The binder covers a mostly helical surface of a bacterial DUF2470 domain-containing protein, where hydrophobic side chains lie among charged and polar ones and a few loop residues complete the site. The binder is an antibody Fv, made of heavy and light variable domains.

Target sequence: MAAYERLTAMNGEEAVRLAASYLKERIPLEVVAEDDHSVTLSGGDGTVTISAHSHGMETAVSVTTDQLRTSRIDIEAQHYLNQLPYQPGDKQRR

Starting design: VH: EVQLVESGGGLVQPGGSLRLSCAASGFDKEAYFMSWVRQAPGKGLEWVASILVPSTFTDYADSVKGRFTISADTSKNTAYLQMNSLRAEDTAVYYCARTGPYTLFLRLWGQGTLVTVSS VL: DIQMTQSPSSLSASVGDRVTITCRASQDIFISLAWYQQKPGKAPKLLIYSADKLQSGVPSRFSGSGSGTDFTLTISSLQPEDFATYYCQQGDLFISTFGQGTKVEIK

The predicted pose of the binder on its target:
């Protein structure tokens, strides 16, 4: 089981939904659970949960998987988090 | 089905300004991107700017940074491109395009609006 | 910045031919690639997303393949309505990079 987190200036619900879209377009996954602040995706390659919570004036976006850090799910999840803007007005990292 | 309609194109002198609008006929209340993509006569597609709706998070191509501003009015389902300090090389058809919910690729496109920058 | 290079820049082919267009990314983009078709005077149209997934309403003669840096769009049996320019696009979270386009002309 692996876990990753990134602080972002992005709204938490938007970051969770974008993470789901990002991962579903790259890995065969289906939504198996969802609420205002989290989504769980599952498929043949494993299970991933993306959640967001307030961290002061910022949002913390957390990802957990049931996979090893070298799995495709884990690699793509870290790729997503590394693209998140971490200050208001920040540009997305390319 | 959602349709996108651009407006506001026209003829303008170098150094001038124009404001383009992109109205959506339906509303997706989920987070999505609105983008402007332009095409100079006889040339390929060039991404110009994107905005994450309903957030104000934006990004721009280097060629337009500091001159163009993308914005959105979610109450009107409309995105805007304010173009200032226009140059001849900004002459193009400007398309608005949008992702849908849970997608990062430009699924919906308008028909474009022509901007001509010449003396 | 990621650069997207298409090959060839143009081609001519007959109805019924198999047509192959390639796109190369300057960095590993896994499967974050889309293909668009643009007919003269019209807006672009999404054909393929995530490298090999066919967009709804697109004829099955279109297919995509590849991962990493090398991607291919294939038209299995070219039709007269396939006269168009084709663009690949790297799709990342906020910034989109297009290839320079491939013009397909029907003989």
């Amino acid at each position: 089981m692996a876990a990753y987190e990134r602080l972002t200036a992005m709204n938490g619900e938007e970051a969770v939904r974008l993470a789901a879209s990002y991962l579903k377009e790259r890995i065969p996954l289906e939504v198996v659970a969802e609420d205002d602040h989290s989504v769980t995706l599952s498929g043949g390659d494993g299970t991933v949960t993306i959640s967001a919570h307030s961290h002061g004036m910022e949002t913390a976006v957390s990802v957990t998987t049931d996979q090893l850090r070298t799995s495709r799910i884990d690699i793509e999840a870290q790729h997503y988090l590394n693209q998140l803007p971490y200050q208001p007005g920040d540009k997305q990292r390319r | 089905e959602v349709q996108l309609v651009e407006s506001g194109g026209g003829l303008v002198q170098p150094g001038g300004s124009l404001r383009l609008s992109c109205a959506a006929s339906g509303f997706d209340k989920e987070a999505y991107f609105m983008s402007w993509v332009r095409q100079a006569p006889g040339k390929g597609l060039e991404w110009v700017a994107s905005i994450l709706v309903p957030s104000t998070f934006t990004d721009y191509a280097d060629s337009v940074k500091g001159r163009f501003t993308i914005s959105a009015d979610t109450s009107k389902n409309t995105a805007y491109l304010q173009m200032n300090s226009l140059r001849a090389e900004d002459t193009a058809v400007y398309y608005c395009a949008r992702t849908g919910p849970y997608t990062l690729f430009l699924r919906l496109w308008g028909q474009g609006t022509l901007v001509t920058v010449s003396s | 910045d990621i650069q997207m290079t298409q090959s060839p820049s143009s081609l001519s082919a007959s109805v019924g031919d198999r047509v192959t267009i390639t796109c190369r990314a300057s960095q590993d983009i896994f499967i974050s690639l889309a293909w668009y078709q643009q007919k003269p005077g019209k807006a672009p149209k999404l054909l393929i997303y995530s490298a090999d997934k066919l967009q709804s309403g697109v004829p099955s003669r279109f297919s995509g393949s590849g991962s990493g840096t090398d991607f291919t769009l294939t038209i299995s049996s070219l039709q007269p309505e396939d006269f168009a320019t084709y663009y690949c696009q790297q799709g990342d979270l906020f910034i989109s990079t297009f290839g320079q386009g491939t013009k397909v002309e029907i003989k």

Binder residues carry the prefix H: for heavy or L: for light, and target residues have none. Numbering is sequential along each chain. Every structure and every change in binding here comes from computation, not measurement. Each round mutates the baseline, the best design so far.

## Round 1

Q: What does L:D92H do in CDR-L3?

A: Predicted binding is reduced. L:D92 hydrogen-bonds to Q83 in the starting design, but the histidine variant cannot be placed reliably on the target, so its contacts offer no explanation. The starting design remains the baseline.

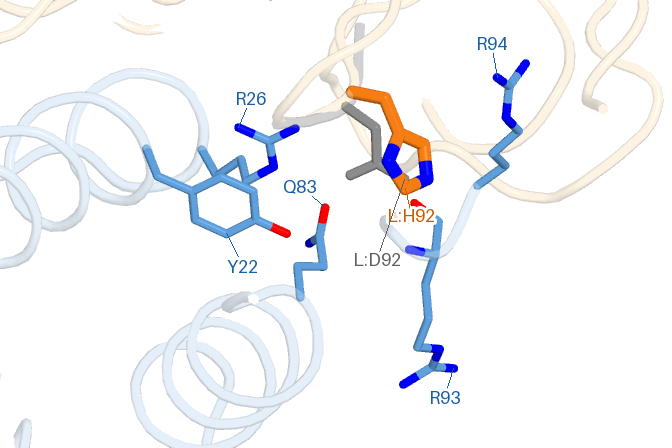
L:D92H near Y22, R26 and Q83, with the old side chain in gray, the new one in orange and target residues in blue. In every panel, a dashed line is a polar contact in that particular model; the text goes by what most predictions agree on, which may be fewer bonds.

## Round 2

Q: How do H:F105R, L:I31L and L:D52S fare together?

A: Computed binding goes up, and all three enter the baseline. In CDR-H3, phenylalanine only rests against E25, whereas arginine adds a salt bridge, plausibly a better match for that acid. L:L31 in CDR-L1 keeps the R26 contact and also reaches P28, while position L:52 in CDR-L2 has no lasting contact either way. Elsewhere, L:S50 settles against E25 and H:Y102 loses a backbone hydrogen bond to S21. No single mutation can take the credit.

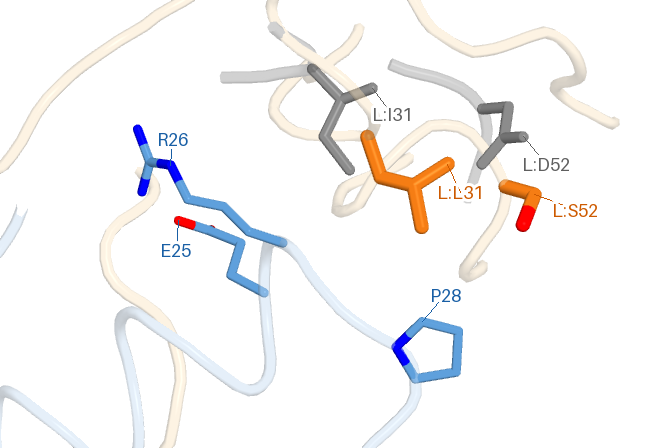
L:I31L and L:D52S, shown with E25, R26 and P28.

## Round 3

Q: What follows from H:R105N alone?

A: Computed binding goes down. Asparagine still hydrogen-bonds to E25, but the salt bridge is gone, and L:S50 loses its hold on the same glutamate. This suggests that E25 is better served by a long, positive side chain than by a short, neutral one. H:R105 stays.

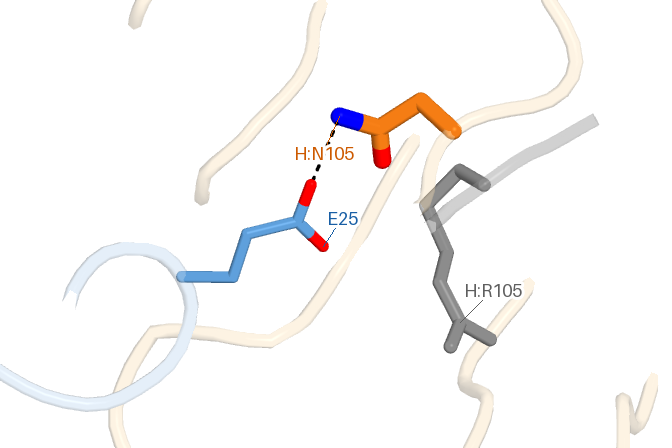
H:R105N beside E25.

## Round 4

Q: What is the effect of pairing H:E30Q with H:D59N?

A: Predicted binding is essentially unchanged, and neither is kept. In the baseline, H:E30 of CDR-H1 forms a salt bridge with R17, which glutamine only grazes. In CDR-H2, position H:59 trades a faint contact with R93 for packing against Q92, and L:F94 gains contact with P85 and Q92. The losses and gains may cancel, or each may matter little.

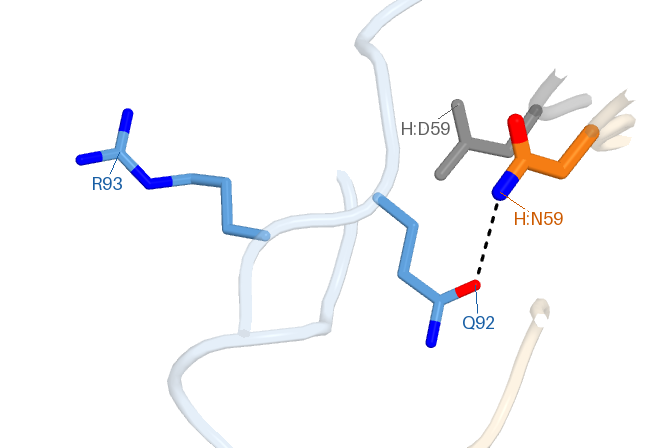
H:D59N with Q92 and R93.

## Round 5

Q: What happens with H:L104I, L:S32M and L:F94V?

A: Computed binding drops sharply, so the baseline stands. Beforehand, H:L104 in CDR-H3 lies against S21 and Y22, L:S32 in CDR-L1 hydrogen-bonds to R26, and L:F94 in CDR-L3 brushes Q83. The variant yields no trustworthy model of the complex. Altered branching at H:104 or extra bulk at L:32 could disturb the fit, but the cause is unresolved.

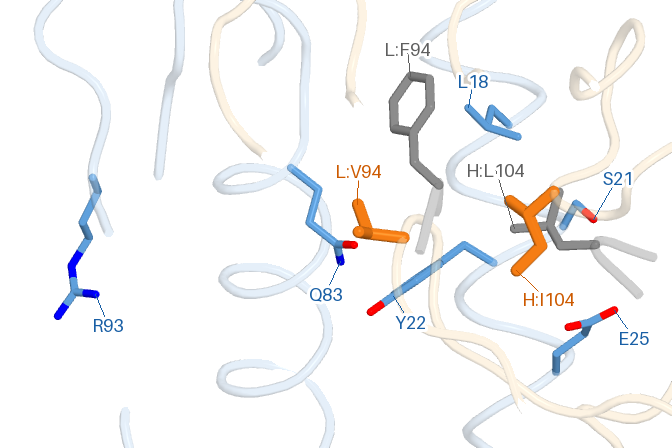
H:L104I and L:F94V, with S21, Y22, E25 and Q83 among the target residues drawn.

## Round 6

Q: How does L:S32N do on its own?

A: Predicted binding is improved, and the mutation is carried forward. Asparagine stays against R26 but gives up serine's hydrogen bond to it, while nearby L:F30 gains contact with I75. A better seating of CDR-L1 may be responsible, since the contacts of L:N32 itself do not explain the gain.

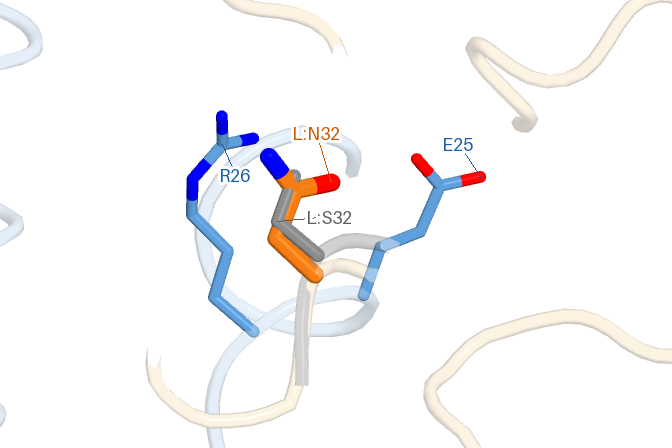
L:S32N next to E25 and R26.

## Round 7

Q: What comes of shortening a CDR-H1 side chain with H:E30D?

A: Computed binding stays about level. The glutamate only skims R17 in this baseline, and aspartate makes no lasting contact, so there seems to be little at stake here. The baseline keeps H:E30.

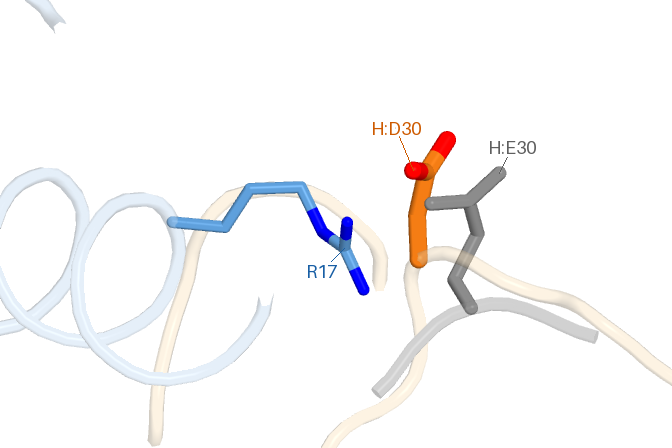
H:E30D shown with R17.

## Round 8

Q: How does the design respond to H:S55G and L:D92N?

A: Predicted binding is reduced, and both are dropped. In CDR-H2, glycine loses serine's hydrogen bond to E14. L:N92 still meets Q83 but lacks the salt bridge to R26 and hydrogen bond to H79 that aspartate makes in this baseline. The binder also shifts, parting L:F30 from I75 and bringing H:K65 near the like-charged R94. Either mutation, or both, could be responsible.

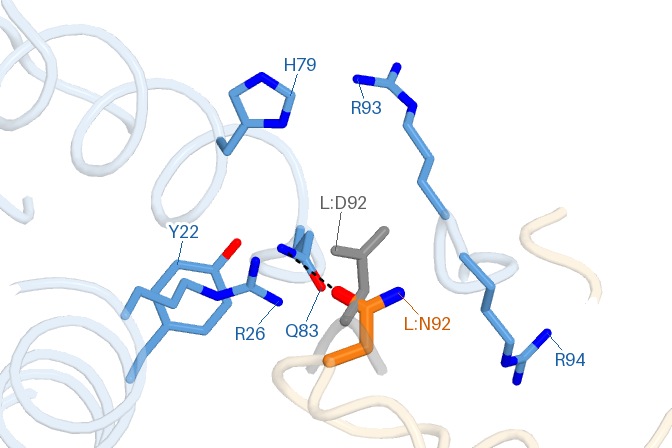
L:D92N amid Y22, R26, H79 and Q83.

## Round 9

Q: What do H:A31D, H:L52M and L:S50M do as a set?

A: Computed binding goes down a long way. H:A31 in CDR-H1 sits just within reach of E14, and aspartate loses that contact, perhaps through charge repulsion. H:M52 in CDR-H2 keeps M10 and E14 but lets go of L18. In CDR-L2, L:M50 lies against R26, giving up serine's hydrogen bond to the E25 backbone. The binder moves, and H:L104 loses its packing with Y22 and its backbone bond to E25. None of the three is kept.

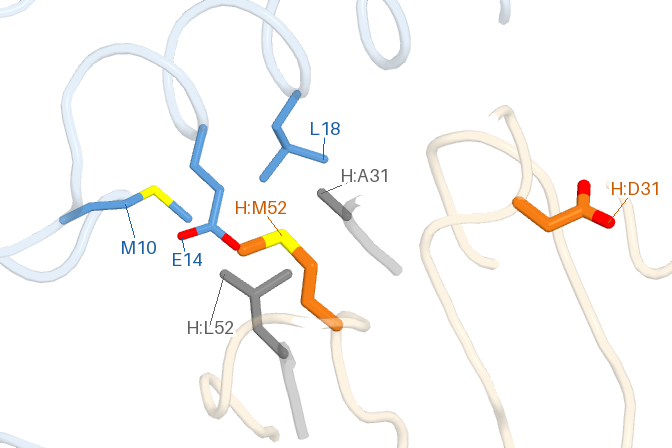
H:L52M and H:A31D with M10, E14 and L18.

## Round 10

Q: Where do H:T58S and L:G91R leave the design?

A: Predicted binding is improved, and both join the baseline. The local contacts do not show why: position H:58 in CDR-H2 has no stable target contact, and L:91 in CDR-L3 keeps its backbone hydrogen bond to R26. The benefit may be indirect, as H:Y102 now lies against E14 and L18, and L:D28 forms a salt bridge with R72. Meanwhile, hydrogen bonds from H:S55 to E14 and from H:T103 to E25 disappear.

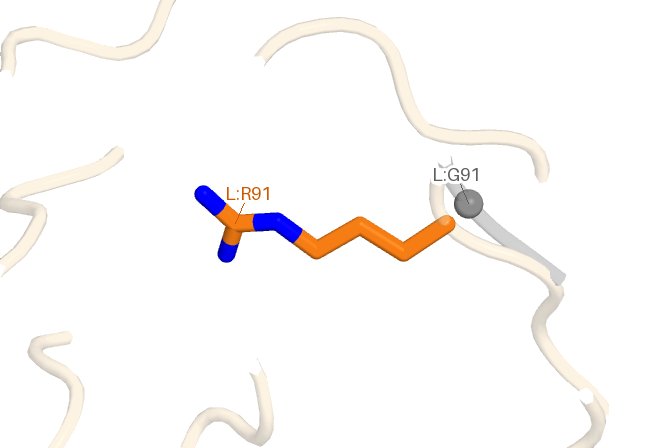
L:G91R, with no target residue near enough to be drawn.

## Round 11

Q: What results from combining H:F33I, L:D28F and L:L93F?

A: Predicted binding is greatly reduced, and the set is discarded. H:I33 in CDR-H1 still touches L18, but L:F28 in CDR-L1 forfeits the salt bridge with R72. L:F93 in CDR-L3 adds L18 and Y22 to its contacts with Y80 and Q83, while the binder shifts and H:Y102 comes away from E14 and L18. The lost charge pair or crowding by the larger ring may contribute, though this round cannot separate them.

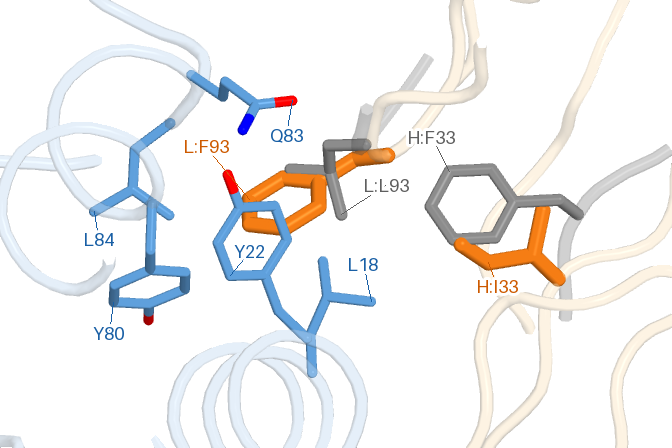
L:L93F and H:F33I among L18, Y22, Y80 and Q83.

## Round 12

Q: What about H:E30D, H:A31I, H:S55Y and L:F30N at once?

A: Computed binding goes up, making this the new baseline. H:I31 reaches L18 as well as the E14 that alanine touches. Where serine hardly meets E14, H:Y55 rests against M10 and E14 and hydrogen-bonds to E14 and the N11 backbone. In CDR-L1, L:N30 replaces phenylalanine's packing against R72 with hydrogen bonds to R72 and E76. Position H:30 has no lasting contact before or after. Fuller packing and better polar pairing plausibly help, but their shares are unknown.

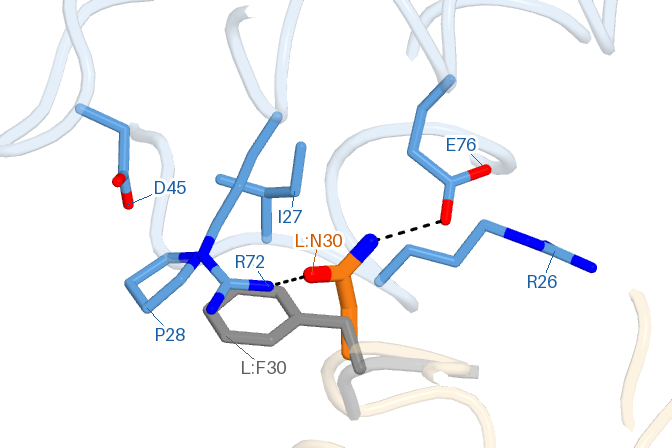
L:F30N with R26, P28, R72 and E76 among its surroundings.

## Round 13

Q: What does removing a side chain with L:D92G do?

A: Predicted binding is about unchanged. Aspartate's salt bridge with R26 and hydrogen bond to H79 vanish, leaving only glancing contacts with Y22, R26 and Q83. Those bonds may bring little net benefit, perhaps because a charged group must shed water to form them. L:D92 is retained.

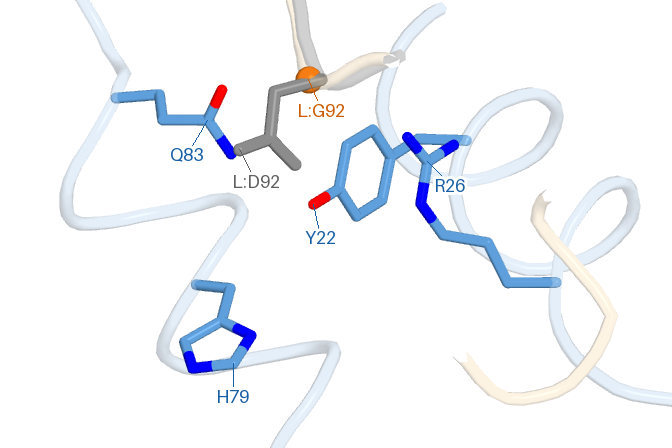
L:D92G with Y22, R26, H79 and Q83.

## Round 14

Q: And what does L:D92L do?

A: Computed binding again holds roughly steady, and the baseline stays. Leucine also loses aspartate's polar bonds and only brushes Y22, R26 and Q83, while L:N32 picks up a hydrogen bond to R26. The charge at L:92 appears dispensable in this baseline.

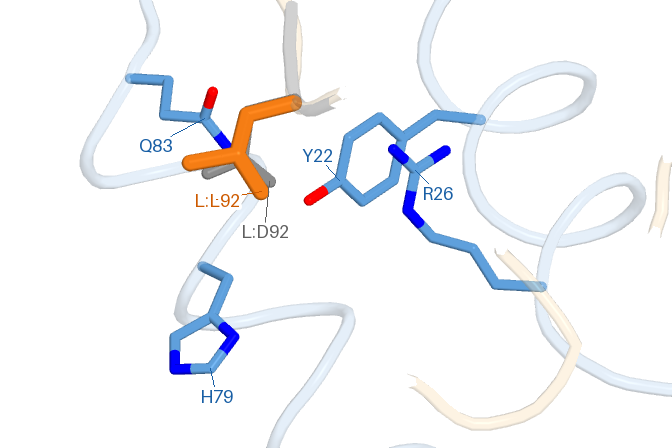
L:D92L beside Y22, R26, H79 and Q83.

## Round 15

Q: How do H:Y55S, L:N30Y and L:D92T play out?

A: Computed binding falls steeply, and none is adopted. H:S55 still hydrogen-bonds to E14 but loses tyrosine's packing and its bond to N11. L:Y30 bonds to E76 and lies against H79, yet no longer holds R72. L:T92 swaps aspartate's bonds for faint contacts with Q83 and R94. The binder shifts, H:Y102 leaves E14 and L18, and L:L31 loses its backbone bond with R26. Since L:92 tolerates glycine and leucine, the other two mutations are likelier causes, although threonine is not tested alone.

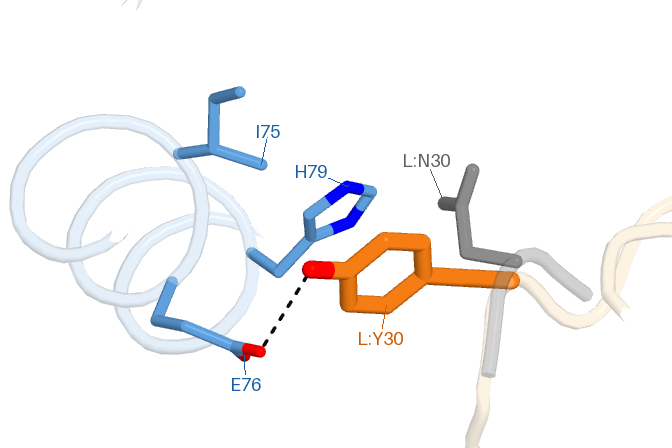
L:N30Y near I75, E76 and H79, with the old binder laid onto the new pose.

## The resulting design

The best design comes from round 12, and its predicted binding is greatly improved over the start, with a confidently modelled interface. It carries H:E30D, H:A31I, H:S55Y, H:T58S, H:F105R, L:F30N, L:I31L, L:S32N, L:D52S and L:G91R.

Final design: VH: EVQLVESGGGLVQPGGSLRLSCAASGFDKDIYFMSWVRQAPGKGLEWVASILVPYTFSDYADSVKGRFTISADTSKNTAYLQMNSLRAEDTAVYYCARTGPYTLRLRLWGQGTLVTVSS VL: DIQMTQSPSSLSASVGDRVTITCRASQDINLNLAWYQQKPGKAPKLLIYSASKLQSGVPSRFSGSGSGTDFTLTISSLQPEDFATYYCQQRDLFISTFGQGTKVEIK

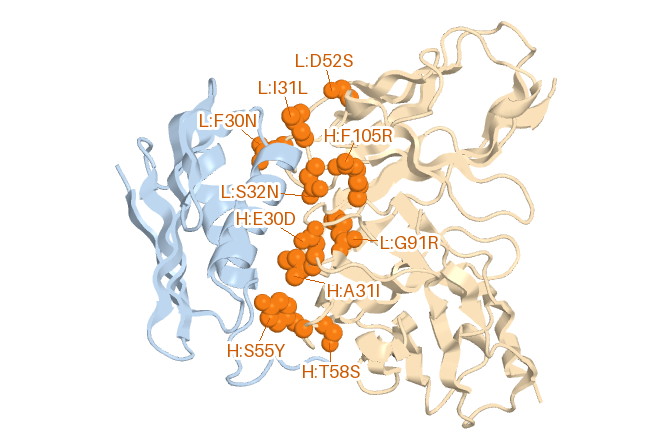
The whole final complex, with the target in pale blue, the binder in pale orange and side chains that differ from the start as orange spheres.

## What this target wants

The predictions favor hydrophobic and aromatic side chains over M10, L18, Y22 and Y80, supplied by H:I31, H:F33, H:L52, H:Y102, H:L104 and L:L93. Beside them, H:Y55 combines ring packing with hydrogen bonds to N11 and E14.

Around the charged residues, they favor complementary charges and compact polar groups: H:R105 and L:S50 at E25, L:N32 at R26, L:D28 at R72, and L:N30 between R72 and E76. Backbone hydrogen bonds from L:L31 and L:R91 also hold R26. Only the preferences at H:105 and L:32 rest on single mutations, and the rest are inferred from combinations and contacts.

The predictions argue against trading H:R105 for a short neutral residue. They also disfavor combinations that shift the binder and pull H:Y102 or H:L104 away from L18 and Y22, even when new contacts appear. Position H:30 seems permissive. L:92 accepts glycine or leucine in the final design despite aspartate's rich contacts, although histidine there reduces predicted binding in the starting one.